Side-chain changes in a nanobody against a bacterial phosphohexomutase domain

The target is a bacterial alpha-D-phosphohexomutase C-terminal domain-containing protein.

Target sequence: MLNYSLFPSSGEINSKLDHPKAAIDRVFLAYEAAAENIDYTDGISMEFADWRFNLRSSNTEPVVRLNVESRGDEALMQEKITAILALLRG

Starting nanobody, numbered sequentially along the chain: EVQLLESGGGEVQPGGSLRLSCAASGFTFSDYIMHWYRQAPGKQREWVSTIRRGGKTNYAESVKGRFTISRDNAKNTLYLQMSSLRAEDTAVYYCARGVGLRNSDYVWGQGTLVTVKP

Structure prediction before any mutation:
Amino acid sequence: MLNYSLFPSSGEINSKLDHPKAAIDRVFLAYEAAAENIDYTDGISMEFADWRFNLRSSNTEPVVRLNVESRGDEALMQEKITAILALLRG
Amino acid sequence: EVQLLESGGGEVQPGGSLRLSCAASGFTFSDYIMHWYRQAPGKQREWVSTIRRGGKTNYAESVKGRFTISRDNAKNTLYLQMSSLRAEDTAVYYCARGVGLRNSDYVWGQGTLVTVKP
Repeated sequence: MLNYSLFPSSGEINSKLDHPKAAIDRVFLAYEAAAENIDYTDGISMEFADWRFNLRSSNTEPVVRLNVESRGDEALMQEKITAILALLRG
Repeated sequence: EVQLLESGGGEVQPGGSLRLSCAASGFTFSDYIMHWYRQAPGKQREWVSTIRRGGKTNYAESVKGRFTISRDNAKNTLYLQMSSLRAEDTAVYYCARGVGLRNSDYVWGQGTLVTVKP
């Protein structure tokens, strides 16, 4: 049995930002080198050994949506949420 | 002026192979993340593959195992080797330079048409 049912997830966290693209680029640059996989199908998704995130922007509003998920590690998830939100705020 | 020029498109049978090229100029090619995108008639442009500055590659699920992105920094050229082609791979393929989300800051080529015929 896989442990996928034990993956804490943040749900969608929305941030209203003056410059959504630049904010997402800051996060991208901070994590790109360490990412095991990057997927651009729906915004930008990055996968790491024990966690992942997705960032998307609205086409019509200055809003960035963040989702963070970890492998059974709520503290890791909260740590990454905090770090990524700080980068988004710049 | 930054320019990207795709070539290598054409008609191919299902199961066939093609190699696309993208000649880059006007920037230090090796410093940039490069992508392939495609757009089928009447559809939105979709991401296909990315190659990072250090050579690490990423693929959309629909092309994993069939397409291979590569780059030759000495020749300022990006490649897409396509194999096991299917009808749903028919599209105009675009080379792109960019960081982060796809938008107006990306530099795009003019595209090269790939047609997979039954």

All structures and outcomes here come from computed predictions, and none from measurement.

The first variant makes the change L101→V in the binder's CDR3, where leucine rests against target I24, G43 and I44. This variant is predicted to bind about as tightly as the starting design. The shorter valine makes no steady contact, but binder S104 gains hydrogen bonds to target K21 and D25, which may offset the loss. The starting design remains the best design so far.

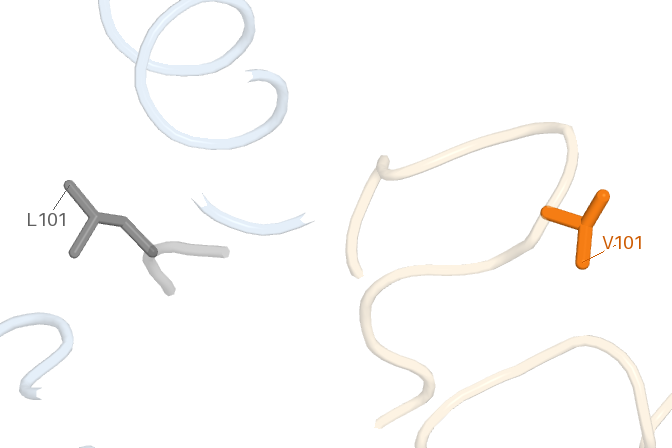
L101→V, with the old binder laid onto the new pose, the old side chain gray and the new one orange; target residues, blue in close-ups, are too distant to be drawn here. These views use one predicted model apiece and draw its polar contacts as dashes; the text follows the consensus of the predictions, so the two can differ.

T50→W changes a CDR2 threonine that lies against Y40, in a target loop. Under this change, predicted affinity moves downward. The variant cannot be placed reliably on the target, so its contacts are unknown, but the large indole ring may not fit beside that tyrosine. Threonine stays.

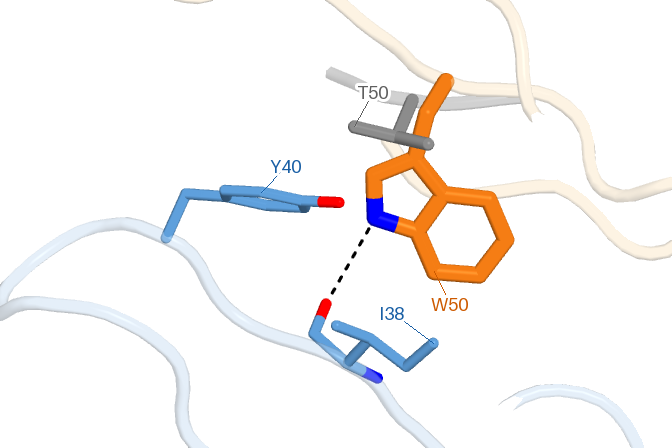
T50→W, shown with target I38 and Y40.

The next variant combines R52→T in CDR2 with N103→G in CDR3. Binder R52 hydrogen-bonds to the backbone of target E32 and A35 and leans on target I38, while binder N103 has no steady partner. With both changes in place, predicted binding falls. No dependable pose emerges. Threonine is probably too short to replace the arginine's hydrogen bonds, although the glycine could also contribute. Neither change is kept.

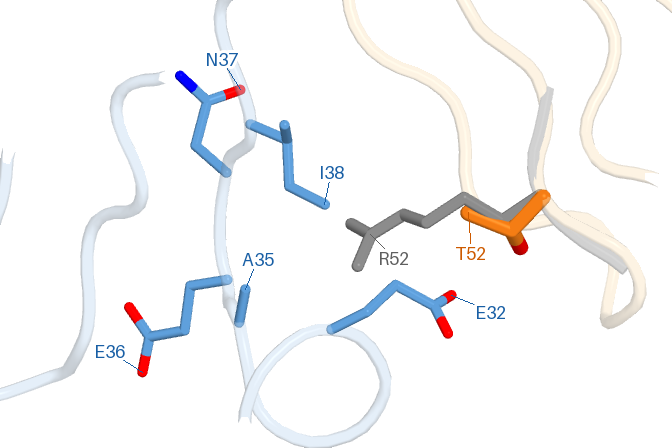
R52→T, with the variant laid onto the earlier design's pose, beside target E32, A35, E36, N37 and I38.

N58→Y replaces a CDR2 asparagine that hydrogen-bonds to target N37 and touches target I38, both in a strand. The prediction is that this is probably a worse binder, and it is set aside. Its position on the target is uncertain. A short amide plausibly suits this close approach to the strand better than a long aromatic side chain.

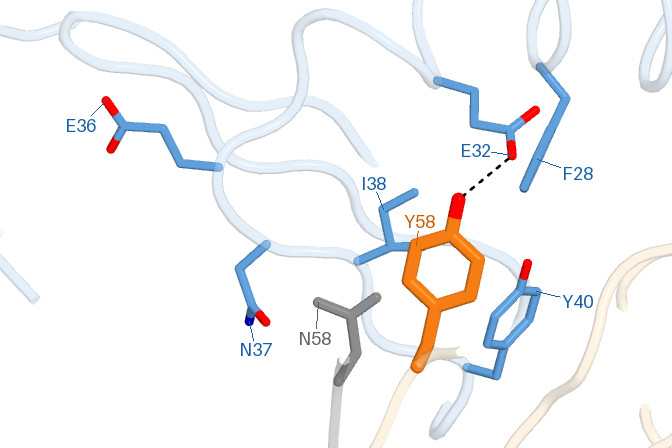
N58→Y, shown with target F28, E32, E36, N37, I38 and Y40.

T50→F and N58→W together alter the binder residues that meet target Y40 and target N37 and I38, respectively. This variant is predicted to bind less tightly than the best design so far, and is dropped. The model settles on no clear complex. The two effects cannot be separated, but the result agrees with the single changes in suggesting that these positions have little room for rings.

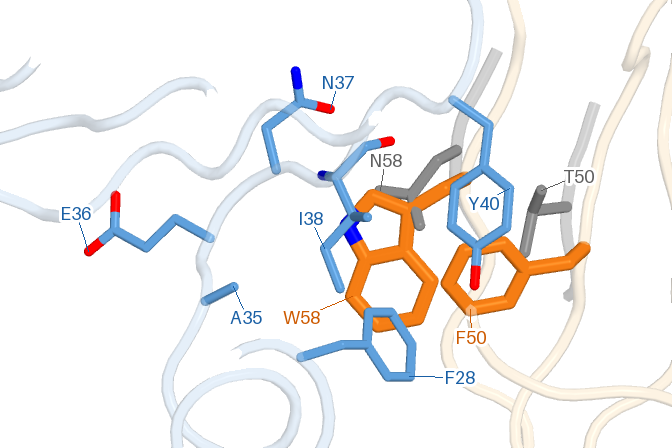
N58→W and T50→F, shown with target F28, A35, E36, N37, I38 and Y40.

I33→R changes a CDR1 isoleucine that sits against F28 on a target helix. Under this change, computed affinity moves downward. There is no reliable pose to inspect, but a long, charged side chain is likely a poor substitute for a compact hydrocarbon against a phenyl ring. Isoleucine stays.

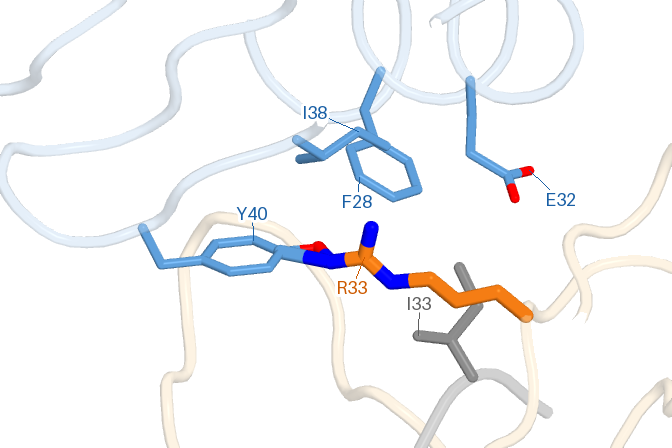
I33→R, shown with target F28, E32, I38 and Y40.

N103→L changes the CDR3 asparagine that has no steady contact with the target. With leucine in place, predicted binding rises. Leucine makes no steady contact either, so the contacts do not explain the gain; an effect on the shape of the loop is one possibility. This variant becomes the best design so far.

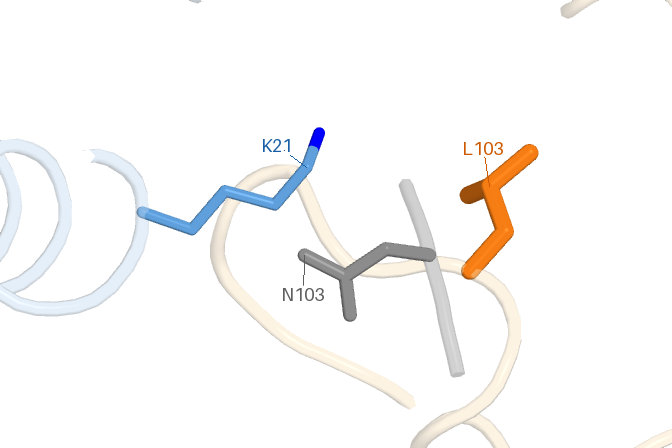
N103→L, shown with target K21.

G100→W adds a side chain to a CDR3 glycine that only grazes target D25, Y40 and I44. By prediction, this is probably a much worse binder. No trustworthy pose is found. Glycine may let the loop lie close to the target, or bend in a way that tryptophan cannot, and it is retained.

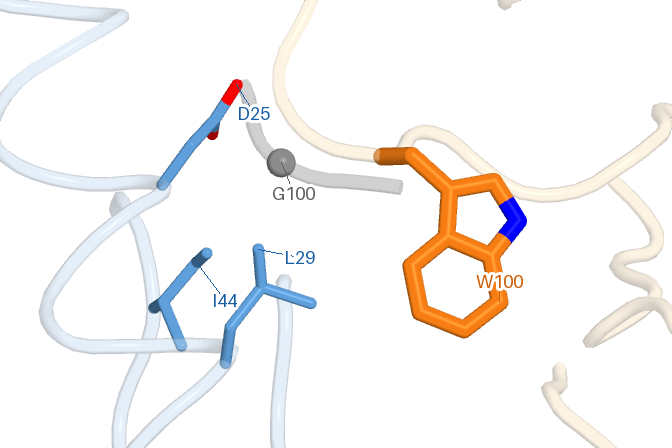
G100→W, with the variant laid onto the earlier design's pose, beside target D25, L29 and I44.

L101→V is now made in the design carrying L103, where binder L101 still meets target I24, G43 and I44. This variant is predicted to bind more tightly than the best design so far. Valine nestles against target K21, I24 and I44, and its backbone hydrogen-bonds to target D25. Since the same change is neutral alongside binder N103, the leucine at 103 may arrange the loop so that a shorter side chain fits. V101 is carried forward with L103.

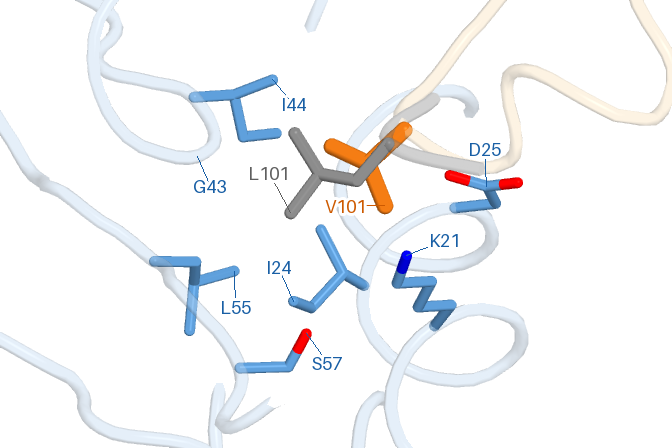
L101→V, shown with target K21, I24, D25, G43, I44, L55 and S57.

Y59→F in CDR2 is paired with Y106→R in CDR3. The two tyrosines make only glancing contact with target D39 and Y40, respectively. Under these changes, predicted affinity moves sharply downward, and both are discarded. The binding arrangement is unresolved, and such light contacts do not account for so large a loss. Either tyrosine might help support the binder's own structure.

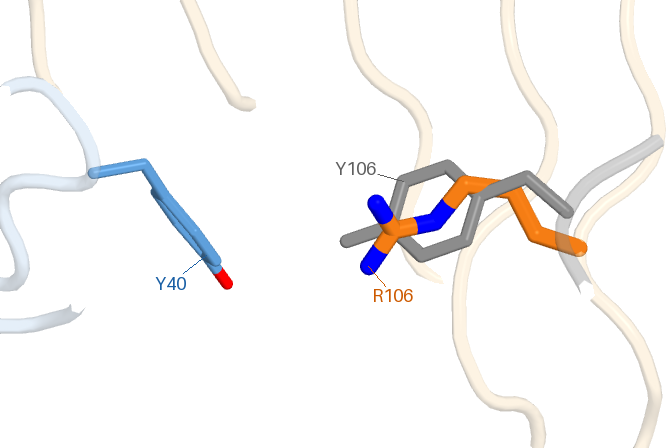
Y106→R, with the variant laid onto the earlier design's pose, beside target Y40.

R102→H changes a CDR3 arginine that, in the best design so far, lies along target K21, A22 and D25 and forms a salt bridge with that aspartate. With histidine in place, modelled binding falls. Histidine touches target K21 and hydrogen-bonds to its backbone, while binder V101 loses contact with that lysine. The likely cost is giving up the salt bridge and some packing for little in return. The change is not kept.

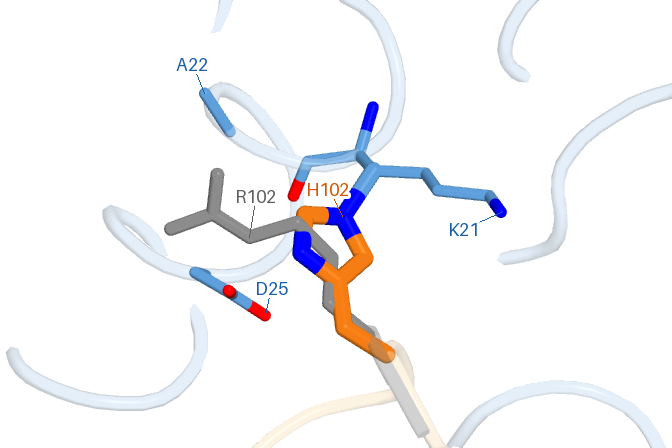
R102→H, shown with target K21, A22 and D25.

Another variant joins T50→L with R102→Y, replacing the threonine beside target Y40 and the arginine that pairs with target D25. The computed result marks it as probably a better binder. Leucine reaches both I38 and Y40 of the target, and tyrosine spreads across target P20, K21, I24 and S57. Binder V99 gains a backbone hydrogen bond to target Y40 and binder D105 meets target K21, while binder V101 loses its contact with that lysine and its hydrogen bond to target D25.

Broader packing appears to outweigh the lost polar bonds, and flexible leucine may fit at position 50 where rigid rings do not. Neither change can be credited alone. Both join V101 and L103 in the best design so far.

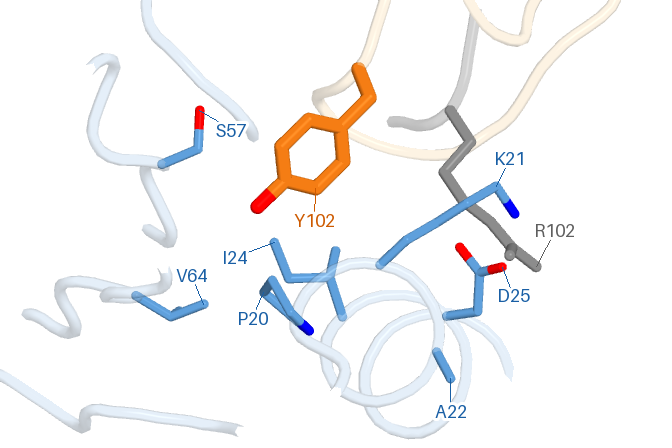
R102→Y, shown with target P20, K21, A22, I24, D25, S57 and V64.

R52→I removes the arginine that bonds to the backbone of target E32 and A35 and rests on target I38. This variant is predicted to bind far less tightly than the best design so far. Isoleucine merely brushes target E32 and I38, and binder N58 shifts its hydrogen bond from target N37 to the backbone of target I38. Backbone carbonyls near the end of a helix are good partners for arginine, and an isoleucine side chain has no donor to offer them, which probably explains the loss. Arginine stays.

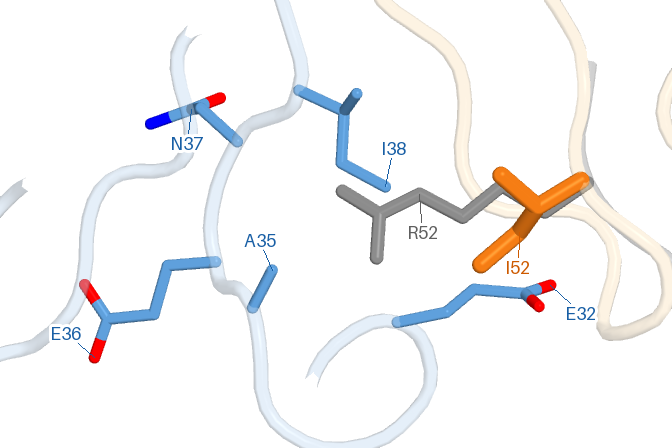
R52→I, shown with target E32, A35, E36, N37 and I38.

R52→F puts an aromatic ring in place of the same arginine, next to target E32, A35 and I38. Under this change, expected affinity moves steeply downward, and the variant is set aside. It has no well-defined pose. A larger nonpolar surface seems no more able than isoleucine to stand in for the hydrogen bonds.

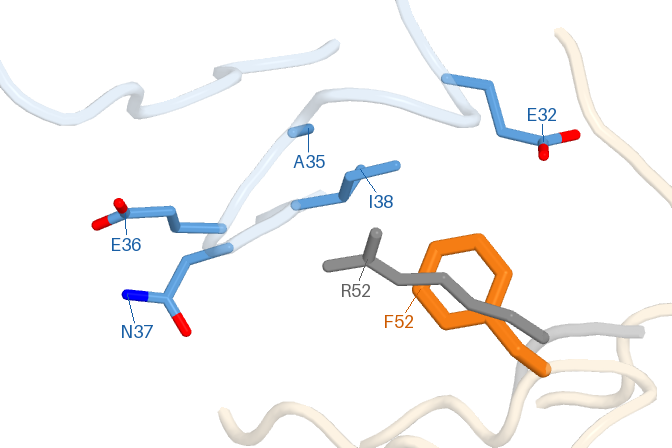
R52→F, shown with target E32, A35, E36, N37 and I38.

R52→L comes with Y102→H, changing both that backbone-binding arginine and the tyrosine that covers target P20, K21, I24 and S57. With the pair in place, predicted binding falls a long way. The complex cannot be modelled with confidence. Losing arginine could be enough, judging by the single changes at position 52, so the share due to histidine is unknown. Neither is kept.

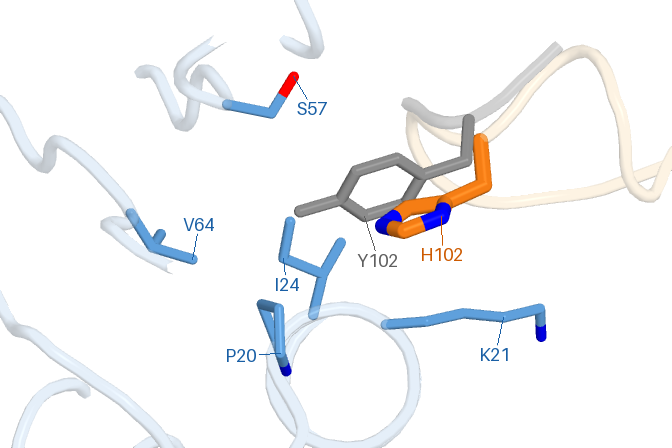
Y102→H, with the variant laid onto the earlier design's pose, beside target P20, K21, I24, S57 and V64.

G100→H changes the glycine that now skims target I24, D25, Y40 and I44. The prediction points to a much worse binder. Histidine does press against target K21, I24 and D25, but binder V99 loses target F28 and binder V101 loses target I24. The added side chain seems to gain its contacts by displacing its neighbors from their hydrophobic partners. Glycine stays.

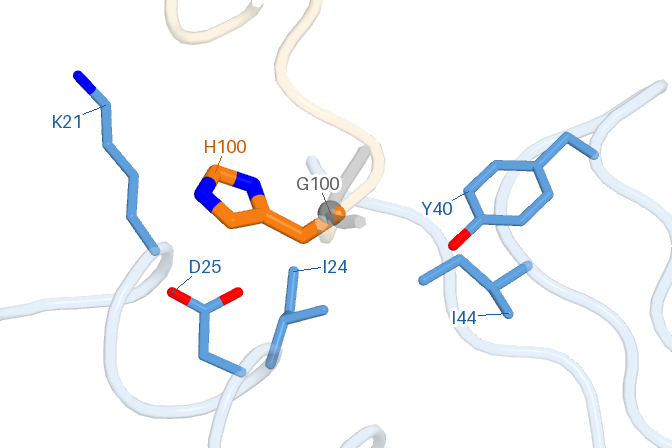
G100→H, shown with target K21, I24, D25, Y40 and I44.

Y102→A trims away the ring that lies over target P20, K21, I24 and S57. This variant is predicted to bind less tightly than the best design so far. Alanine reaches only target K21, and binder D105 loses that lysine, although binder K56 picks up target E36. The loss suggests that the tyrosine's broad coverage contributes in its own right, and tyrosine is retained.

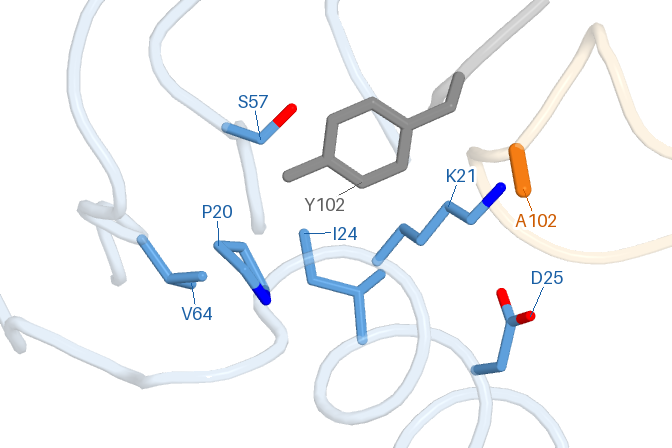
Y102→A, shown with target P20, K21, I24, D25, S57 and V64.

V99→Y and Y102→L are made together in CDR3. The valine touches target F28 and bonds through its backbone to target Y40, while the tyrosine spans target P20, K21, I24 and S57. Under these changes, modelled affinity moves far downward. Binder Y99 lies against target D25, F28 and L29 without the backbone hydrogen bond, and binder L102 retains only target K21. Binder K56 meets target E36, and binder D105 forms a salt bridge with target K21. These additions apparently cannot repay the lost bond and ring packing, though either change could dominate. Both are dropped.

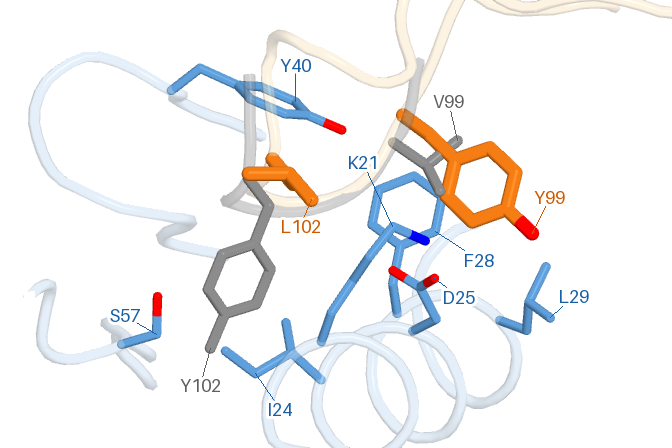
V99→Y and Y102→L, shown with target K21, I24, D25, F28, L29, Y40 and S57.

The best design overall carries T50→L, L101→V, R102→Y and N103→L. It is predicted to bind far better than the starting design, and its interface is modelled with confidence.

Final sequence: EVQLLESGGGEVQPGGSLRLSCAASGFTFSDYIMHWYRQAPGKQREWVSLIRRGGKTNYAESVKGRFTISRDNAKNTLYLQMSSLRAEDTAVYYCARGVGVYLSDYVWGQGTLVTVKP

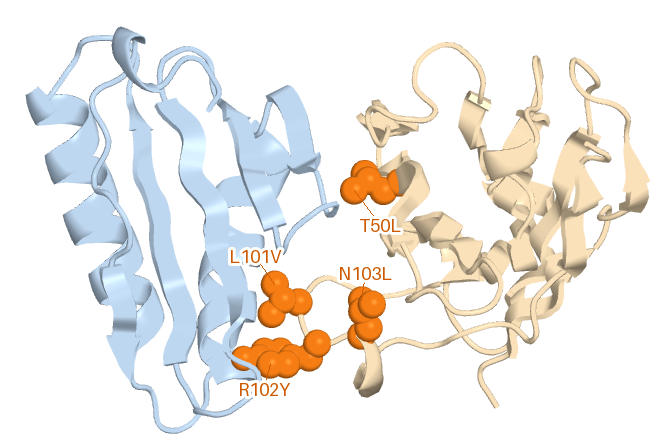
The whole final complex, with the target pale blue, the binder pale orange and the side chains that differ from the start as orange spheres.

The predictions favor a binder that combines close nonpolar packing with well-placed hydrogen bonds. In CDR2, they favor arginine at 52 to reach the backbone of target E32 and A35, and a small polar asparagine at 58 beside target N37. Leucine at 50, tested only alongside Y102, covers target I38 and Y40, and hydrophobic I33 in CDR1 meets target F28. Binder H35 and W47 also contact target Y40, and binder R53 pairs with target E32, but these three are untested.

In CDR3, the predictions favor valine at 99 against target F28, glycine at 100, a compact valine at 101 against target I24, G43, I44 and S57, and a broad tyrosine ring at 102 over target P20, K21, I24 and S57. Leucine at 103 helps without a steady contact, and the advantage of valine at 101 appears only in its presence. The predictions disfavor nonpolar replacements at 52 and bulky side chains at 100 most strongly, along with the pairs Y59→F with Y106→R and V99→Y with Y102→L. They also count against aromatic rings at 50 or 58, arginine at 33, and alanine or histidine at 102.